# Tuning an antibody against a pithovirus DUF4326 protein

The starting design is an antibody Fv, a pair of heavy-chain and light-chain variable domains, seated on a mostly helical patch of a DUF4326 domain-containing protein from pithoviruses. All structures and binding effects described here are predicted by computation, not measured.

Target (possibly a single domain of the protein): MKFTHGYKPMSSTKVVKIARKNGQVVQDCDVYIGRACYMGGWQLPKSKWANPFSVKECGSAEKAVEKFEEYLLSRDDLIEDIGELKGKILGCWCKKKGYEACHGDVLKKYADMCN

Starting design: VH: EVQLVESGGGLIQPGGSLRLSCVVSGFNISGKYMSWIRQAPGKGLEWVSVIILGGLTDYADSVKGRFTISRDSSQNTLYLQMNSLRAEDTAVYYCARRNNALPAWGQGTLVTVSS VL: DIQMTQSPSPLSASVGDRVTITCQASQDFFGLLNWYQQKPGKAPKLLIHDASSLHAGVPSRFSGSGSGTDFTFTISSLQPEDIATYYCQQNYGLRTTFGGGTKVEIK

In silico complex, binder last:
């Protein structure tokens, strides 16, 4: 078979940690949702979807994400645009340990509420 | 031109129910923040409820469990179902578009809850 | 919920006076503070959003400033048509709150 079924999850938004290995992108995304990143060969301007609350400032990832959710709900312009994320692969850095809280999960929650 | 027109107010006895309507023209309410705000006679403004994202809602503690915000996007109409009405619910009820602030308000509809 | 305390209330001033109304919050909310004017029998009108940004069509004698928990609304030269009640409003999250209002009267 020359052609494999490459189904993207069209009904659900996904959050991934983007990654490079040996100078090559090994995990990409449809929409970058992180802060500006120009390290490790990346050329990523700050996303409008970035979490403005750092883990250092908040004391934990969980608290930073809680503050992000209230911030997001206060940003009527972002919430009114959030449908653009629905069904997309959202790229961030938050999933380093696999269980760490991530603002991408908040974005996914609200994007998936859009019709 | 944006217009919000409330209706359905009136005199009702304690324990009764009313449904307020707000017919909107000039923009599509689907996916927008829409709010109810009330003002008791001679008193200040009190936020009552908000609806966003096709069905995410929140309520002031004073009305939670008694009031239900909803909308019909096909008729571009916002609703407030008010059950178990009390004397302290007596107020002018305003429908408002939320867009970072409340730039657009209806004229209000008076609800009087009196024995 | 974020509590909003507004002062003074009421306020009497003469035409031409500089009028200052303050609004204090129980916690920081990123300057998401708005100011409204309400005349008797009418819906409120937005004057200032995001602490200091003047809404379209609002006269330049109205201004706002502040950050953190302390915010100020100013009318640089009070006019007869500015007789109204003024409200601050925090717009953080879904659950917004208003100040108690400041009724401005002419002496």
């Amino acid at each position: 078979m020359k052609f494999t079924h490459g189904y993207k999850p069209m009904s659900s938004t996904k959050v991934v940690k983007i990654a490079r290995k040996n100078g090559q992108v090994v995990q990409d995304c449809d929409v970058y949702i992180g802060r500006a990143c120009y390290m490790g060969g990346w050329q990523l301007p700050k996303s409008k979807w970035a979490n403005p609350f750092s883990v250092k400032e908040c004391g934990s990832a969980e608290k930073a994400v809680e503050k992000f959710e209230e911030y997001l709900l206060s940003r009527d312009d972002l919430i009114e645009d959030i449908g653009e994320l629905k069904g997309k692969i959202l790229g961030c850095w938050c999933k380093k340990k696999g269980y760490e809280a991530c603002h991408g999960d908040v974005l996914k929650k609200y994007a998936d509420m859009c019709n | 031109e944006v217009q919000l027109v409330e209706s359905g107010g009136g005199l009702i006895q304690p324990g009764g129910s009313l449904r307020l309507s707000c017919v909107v023209s000039g923009f599509n309410i689907s996916g927008k923040y829409m709010s109810w705000i009330r003002q008791a006679p001679g008193k200040g403004l009190e936020w009552v409820s908000v609806i966003i994202l096709g069905g995410l809602t929140d309520y002031a503690d004073s009305v939670k469990g008694r009031f239900t915000i909803s909308r019909d996007s096909s008729q571009n109409t916002l609703y407030l179902q008010m059950n178990s009405l009390r004397a302290e619910d007596t107020a002018v009820y305003y429908c408002a578009r939320r867009n970072n602030a409340l730039p657009a308000w209806g004229q209000g509809t008076l609800v009087t809850v009196s024995s | 919920d974020i509590q909003m305390t507004q002062s003074p209330s009421p306020l009497s001033a003469s035409v031409g006076d500089r009028v200052t109304i303050t609004c204090q919050a129980s916690q920081d909310f990123f300057g998401l503070l708005n100011w409204y004017q309400q005349k008797p029998g009418k819906a409120p009108k937005l004057l200032i959003h995001d602490a200091s940004s003047l809404h379209a069509g609002v006269p330049s004698r109205f201004s706002g400033s502040g950050s953190g928990t302390d915010f100020t609304f100013t009318i640089s030269s009070l006019q007869p048509e500015d007789i109204a009640t003024y409200y601050c409003q925090q717009n953080y999250g879904l659950r917004t709150t208003f100040g108690g209002g400041t009724k401005v009267e002419i002496k």

Residues are numbered sequentially along each chain. Heavy-chain Y33 and L53 cover the target's hydrophobic I79, with L53 also reaching Y110 and M113. In CDR-H3, R97 and R98 form salt bridges with target E80 and D76. The light chain meets target F53, E70, L73 and S74. Each variant is built from, and compared with, the running best, initially this design.

## Heavy-chain R97I

Heavy-chain R97 forms a salt bridge with target E80. What happens with isoleucine there?

Result: The variant scores below the running best. I97 has no steady target contact, and light-chain Y92 loses its hydrogen bond to target E70. A short, uncharged side chain cannot pair with glutamate, which probably explains the drop.

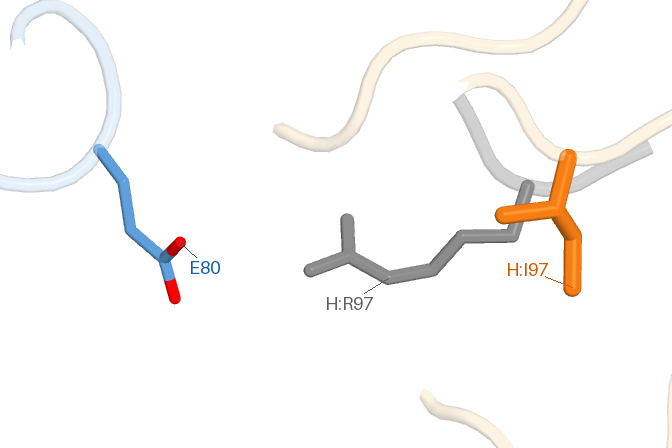
Heavy-chain R97I and target E80, with the old side chain in gray, the new in orange and the target in blue. Dashes in these pictures mark polar contacts in a single prediction; some don't hold up in repeat predictions, and the text doesn't count them.

## Heavy-chain G31R/K32V

In CDR-H1, G31 grazes target E80 and K32 packs against it. How do arginine and valine fare in their places?

Result: This pair scores far below the running best, and no reliable binding pose emerges. Replacing glycine may strain the loop, or losing lysine may weaken the hold on E80; the effects cannot be separated.

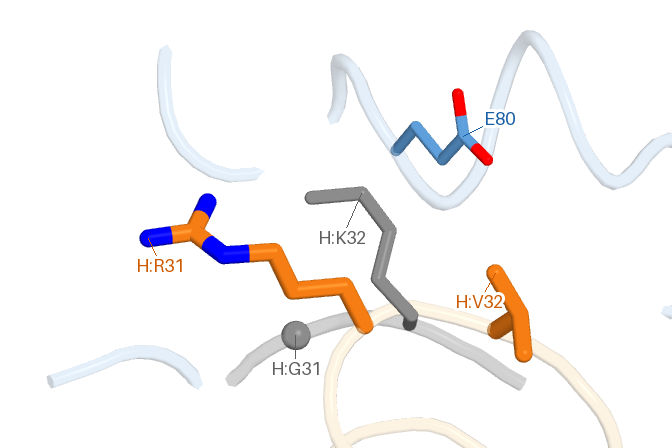
Heavy-chain G31R/K32V beside target E80.

## Heavy-chain R97V

What if valine replaces heavy-chain R97, the salt-bridge partner of target E80?

Result: It scores below the running best. Like isoleucine, valine makes no lasting target contact, and light-chain Y92 again loses its hydrogen bond to E70. Both substitutions suggest that this position needs reach and positive charge.

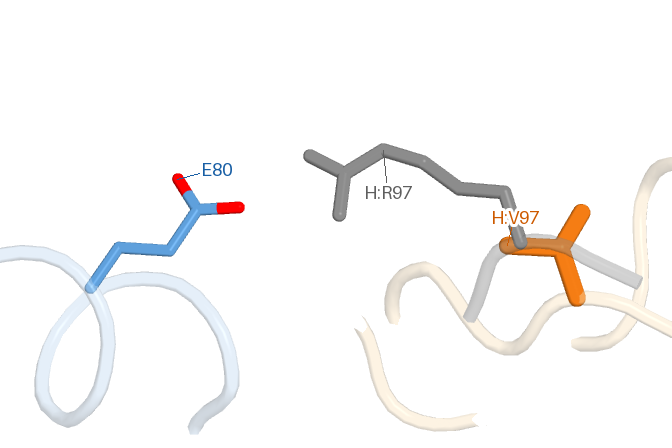
Heavy-chain R97V with target E80.

## Heavy-chain Y33F/L56Y

Heavy-chain Y33 hydrogen-bonds to the backbone of target L73 and packs against D76 and I79, while L56 rests on target Y110. What follows from phenylalanine at 33 and tyrosine at 56?

Result: The variant scores far below the running best, with its placement on the target uncertain. Phenylalanine lacks the hydrogen-bonding hydroxyl, and tyrosine may be too bulky at 56. Either could contribute.

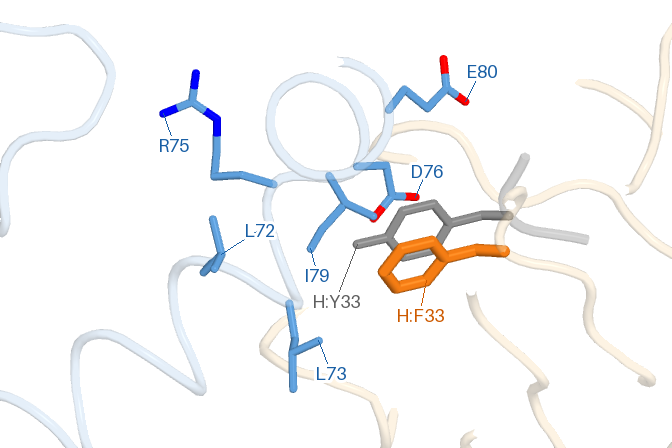
Heavy-chain Y33F near target L73, D76 and I79.

## Heavy-chain Y33F/N100R

Heavy-chain Y33 bonds to the backbone of target L73, and N100 makes two hydrogen bonds with target D76. How does Y33F fare alongside arginine at 100?

Result: Together they score below the running best. F33 packs against L73, D76 and I79 but makes no hydrogen bond. R100 keeps a backbone bond to D76 and gains a salt bridge with target D77, yet lies near the positive target R75. Repulsion and lost hydrogen bonds may outweigh the gain.

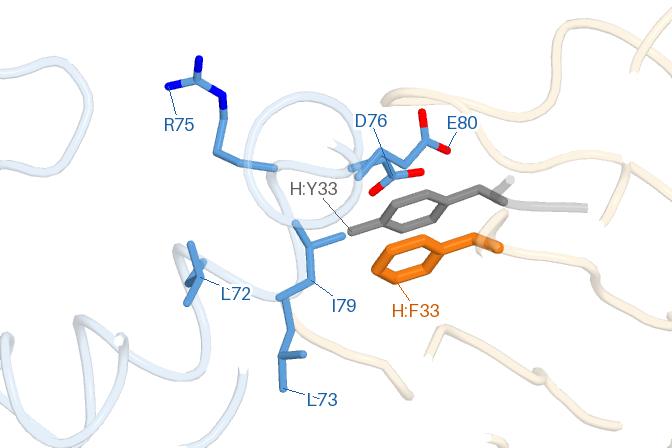
Heavy-chain Y33F amid target L73, R75, D76 and I79.

## Heavy-chain K32H/L53Y

Heavy-chain K32 lies against target E80, and L53 against I79, Y110 and M113. What do histidine and tyrosine do here?

Result: The combination scores far below the running best and yields no dependable pose. Histidine is mostly neutral and may suit E80 less than lysine, while tyrosine needs more room than leucine. Neither mutation is isolated.

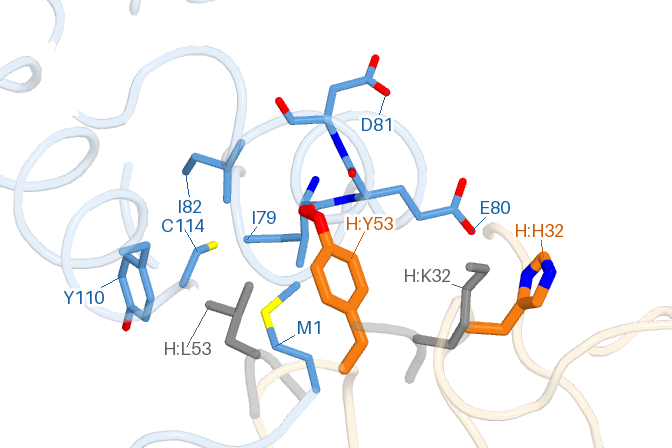
Heavy-chain K32H/L53Y with target I79, E80, I82 and Y110.

## Heavy-chain L53Y/N99F

Heavy-chain L53 sits on target I79, Y110 and M113, whereas N99 only brushes D76. What comes of making both aromatic?

Result: This variant scores below the running best. Y53 leaves I79, packs against target I82, M113 and C114, and hydrogen-bonds to the Y110 backbone. F99 lies against D76, D77 and E80. Burying those acidic groups under a nonpolar ring may cost more than the packing returns, though Y53 could share the blame.

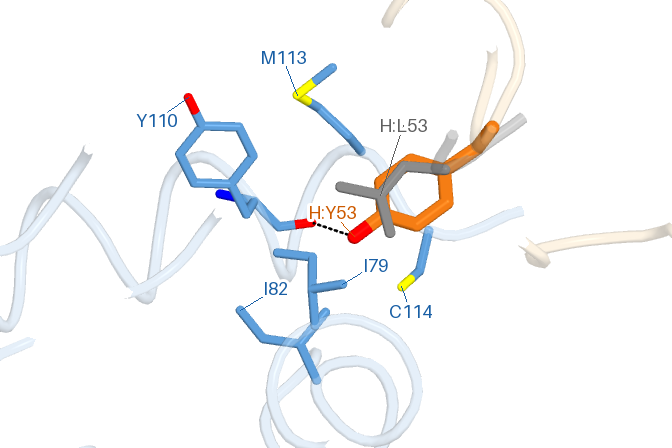
Heavy-chain L53Y among target I79, I82, Y110, M113 and C114.

## Heavy-chain N100Y

Heavy-chain N100 hydrogen-bonds to target D76 through its own backbone and also bonds to the D76 backbone. How does tyrosine compare?

Result: Tyrosine scores far below the running best, and the complex cannot be modelled with confidence. Together with the arginine variant, this suggests that a compact polar residue suits the spot better than a large one.

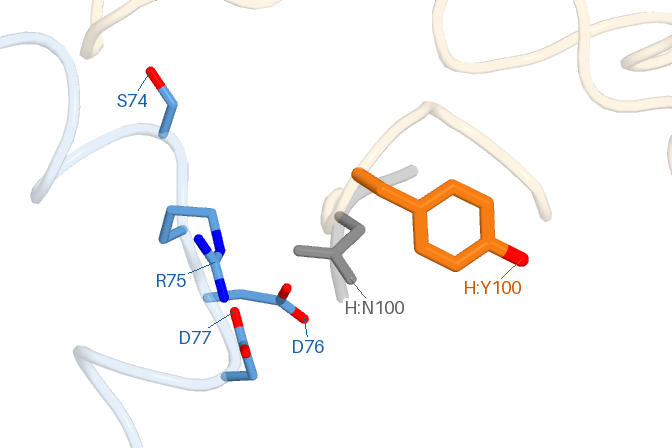
Heavy-chain N100Y beside target S74, R75, D76 and D77.

## Heavy-chain L102F

Heavy-chain L102, in CDR-H3, makes no steady contact with the target. What is the effect of phenylalanine?

Result: L102F scores above the running best and takes its place. F102 also stays off the target, and heavy-chain L53 loses its packing on Y110, so the contacts do not explain the gain. The ring might support the loop from within the antibody.

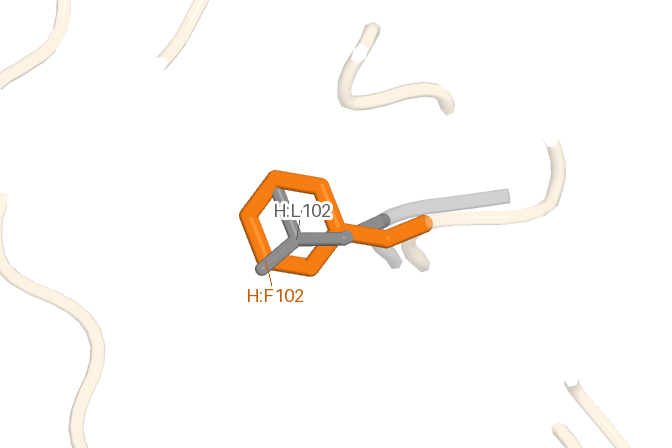
Heavy-chain L102F, with no target residue close enough to draw.

## Heavy-chain Y33K/G54V

Heavy-chain Y33 bonds to target L73 and covers D76 and I79; G54 lightly touches M113. What happens with lysine and valine, respectively?

Result: The pair scores far below the running best. K33 keeps the L73 bond and adds a salt bridge with D76, while V54 bonds backbone to backbone with M113 and packs against target M113, C114 and N115. However, neither K33 nor heavy-chain L53 now packs on I79. Uncovering that hydrophobic residue, or straining the loop at 54, may be the cost.

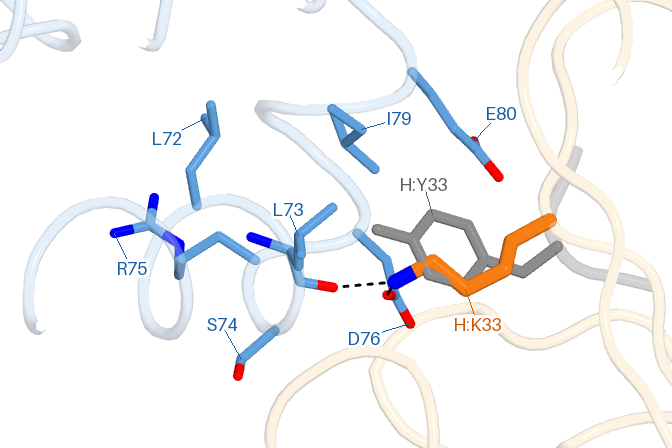
Heavy-chain Y33K near target L73, D76 and I79.

## Light-chain F30Y

In the running best, light-chain F30 packs against target F53 and Y71. What does an added hydroxyl do?

Result: The variant scores about level with the running best, which stays in place. Y30 keeps the F53 contact but not the one with Y71. Either ring seems acceptable, and the hydroxyl finds no bonding partner on the target.

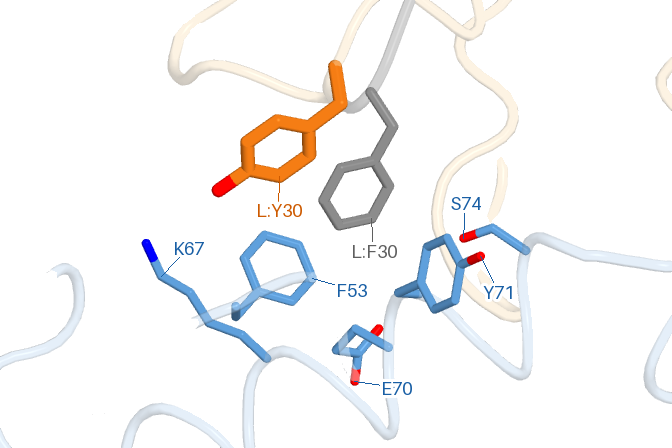
Light-chain F30Y with target F53, E70 and Y71.

## Heavy-chain G54S/L56K

Heavy-chain G54 and L56 now just skim target M113 and Y110, respectively. How do serine and lysine fare?

Result: They score far below the running best, leaving the pose unresolved. Lysine brings a charge to a hydrophobic patch. Both variants that replace G54 also fall steeply, hinting that the loop needs glycine's flexibility, although each carries a second mutation.

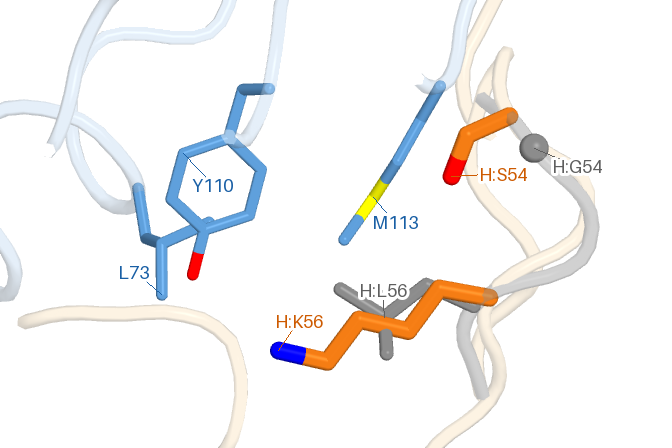
Heavy-chain G54S/L56K overlaid on the earlier design's pose, with target L73, Y110 and M113.

## Heavy-chain R98K

Heavy-chain R98 hydrogen-bonds to the backbone of target L73, packs against D76 and forms a salt bridge with it. How does lysine compare?

Result: Lysine scores above arginine, and this variant becomes the running best. K98 bonds to the backbone of target S74 and still packs on D76, though without the salt bridge. Heavy-chain Y33 gains packing on L73, and light-chain Y92 bonds to the backbone of target K67. The slimmer side chain may let its neighbours settle closer.

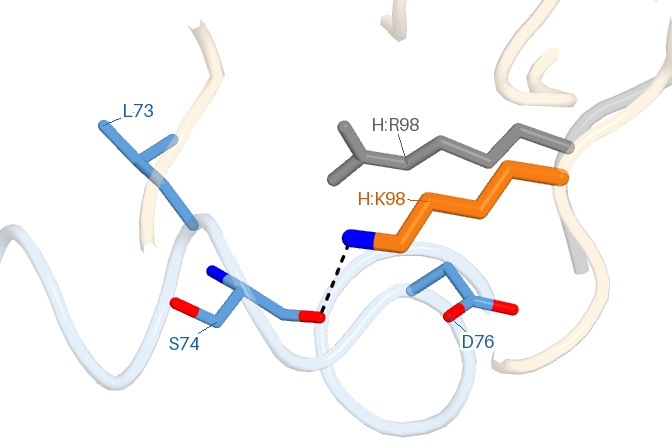
Heavy-chain R98K with target L73, S74 and D76.

## Heavy-chain N99Y

Heavy-chain N99 makes only glancing contact with target D76. What does tyrosine do in its place?

Result: N99Y scores below the running best. The ring packs against target D77 and E80. Heavy-chain K98 gains a salt bridge with D76 but loses its packing there and its bond to S74. As with phenylalanine earlier, an aromatic ring may be a poor match for this acidic surface.

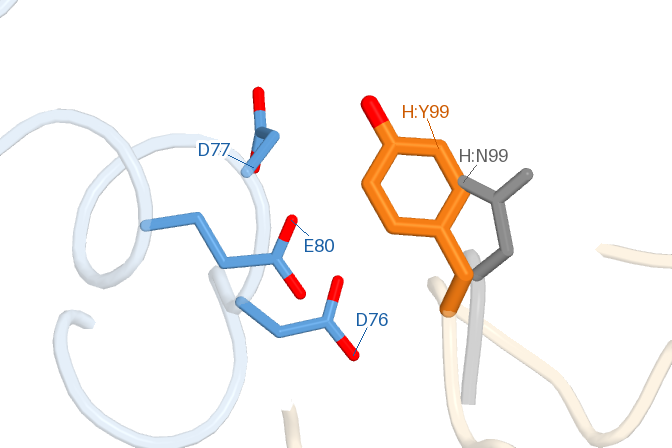
Heavy-chain N99Y beside target D76, D77 and E80.

## Heavy-chain I52L

Heavy-chain I52 grazes target L73. What happens when its isomer, leucine, stands in?

Result: The variant scores below the running best. L52 only skims L73 and I79, while heavy-chain Y33 loses its hydrogen bond to L73 and its packing on L73 and D76. Heavy-chain L53 regains Y110, apparently without compensating. Isoleucine's shape probably helps to position Y33.

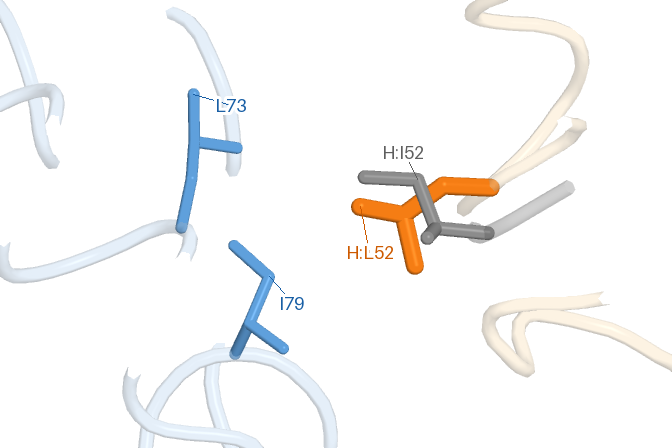
Heavy-chain I52L with target L73 and I79.

## Heavy-chain L56V/light-chain L32F

Heavy-chain L56 brushes target Y110, and light-chain L32 brushes S74. What follows from shrinking the first to valine and enlarging the second to phenylalanine?

Result: This pair scores above the running best and is carried forward. V56 packs against target M113, and F32 against S74 and R75. Heavy-chain K98 gains a salt bridge with D76, while light-chain Y92 loses its bond to K67. Two marginal contacts become firmer, which plausibly explains the gain, but neither mutation can be credited alone.

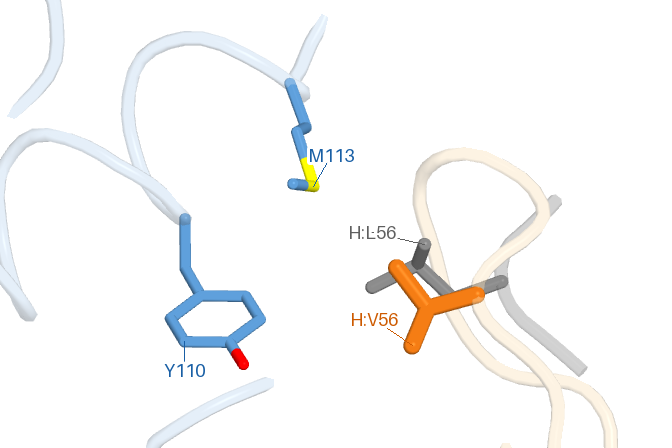
Heavy-chain L56V with target Y110 and M113.

## Light-chain L94M

Light-chain L94 packs against target L73. How does methionine fare there?

Result: Methionine scores below the running best. It still packs on L73, so the contacts offer no clear explanation. Its more flexible side chain may cost more to hold in place.

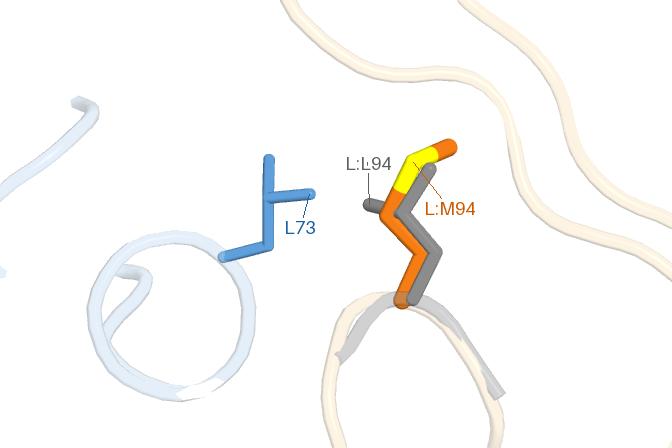
Light-chain L94M beside target L73.

## Heavy-chain G31T

Heavy-chain G31 sits at the fringe of target E80. What does threonine change?

Result: G31T scores below the running best. T31 hardly touches E80 either, but heavy-chain K32 takes over the E80 salt bridge from R97. Heavy-chain K98 loses its bridge to D76, and L53 its packing on M113. Despite new light-chain contacts with target Y71 and K67, the rearrangement seems unfavorable, suggesting that glycine helps the loop sit well.

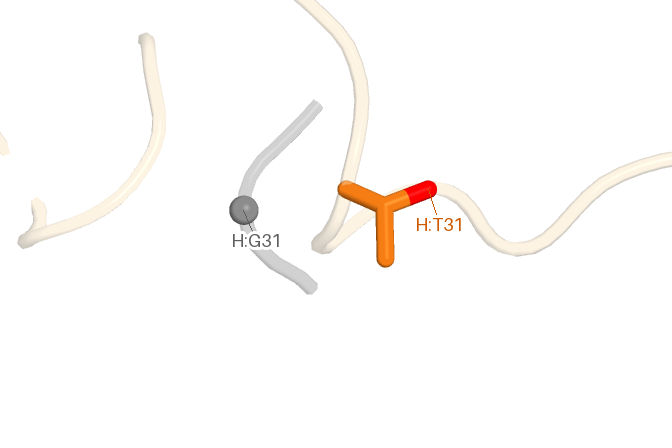
Heavy-chain G31T, with no target residue near enough to draw.

## The final design

The best design overall carries heavy-chain L56V/R98K/L102F and light-chain L32F. It scores far above the starting design, and its interface is predicted with confidence.

Final design: VH: EVQLVESGGGLIQPGGSLRLSCVVSGFNISGKYMSWIRQAPGKGLEWVSVIILGGVTDYADSVKGRFTISRDSSQNTLYLQMNSLRAEDTAVYYCARKNNAFPAWGQGTLVTVSS VL: DIQMTQSPSPLSASVGDRVTITCQASQDFFGFLNWYQQKPGKAPKLLIHDASSLHAGVPSRFSGSGSGTDFTFTISSLQPEDIATYYCQQNYGLRTTFGGGTKVEIK

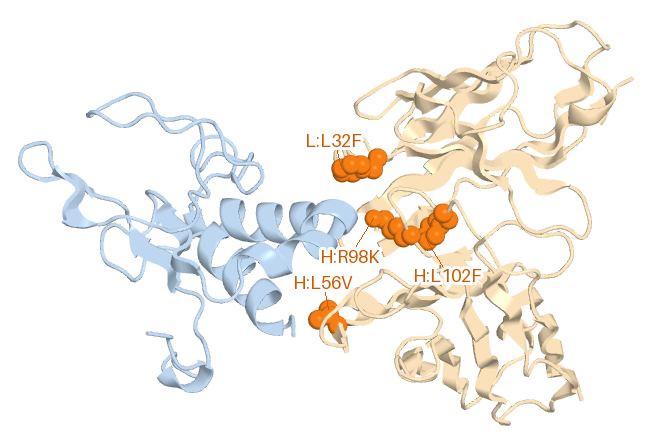
The final complex, with the target in pale blue, the binder in pale orange and side chains that differ from the start as orange spheres.

## What this target wants from a binder

The predictions favor positive side chains facing the target's acidic residues: heavy-chain R97 for E80, with K32 alongside, and lysine over arginine at 98 for D76 and the S74 backbone. Compact, polar N99 and N100 suit the same stretch.

On the hydrophobic surface, they favor heavy-chain Y33, which covers target L73 and I79 and bonds to the L73 backbone, with I52 as its likely support. Modest aliphatic side chains, heavy-chain L53 and V56, cover I79 and M113. Away from the target, phenylalanine is preferred to leucine at heavy-chain 102.

The light chain contributes an aromatic ring at 30 against target F53, Y92 against E70, backbone bonds from G93 to E70 and S74, and L94 on L73. Its F32 covers S74 and R75, though it was tested only together with heavy-chain V56.

The predictions argue against short hydrophobic residues at heavy-chain 97, aromatic rings at 99 or 100, and replacing G31, as well as leucine at heavy-chain 52 and methionine at light-chain 94. Changes to heavy-chain K32, Y33, L53 and G54 also look unfavorable, but that evidence comes only from paired mutations.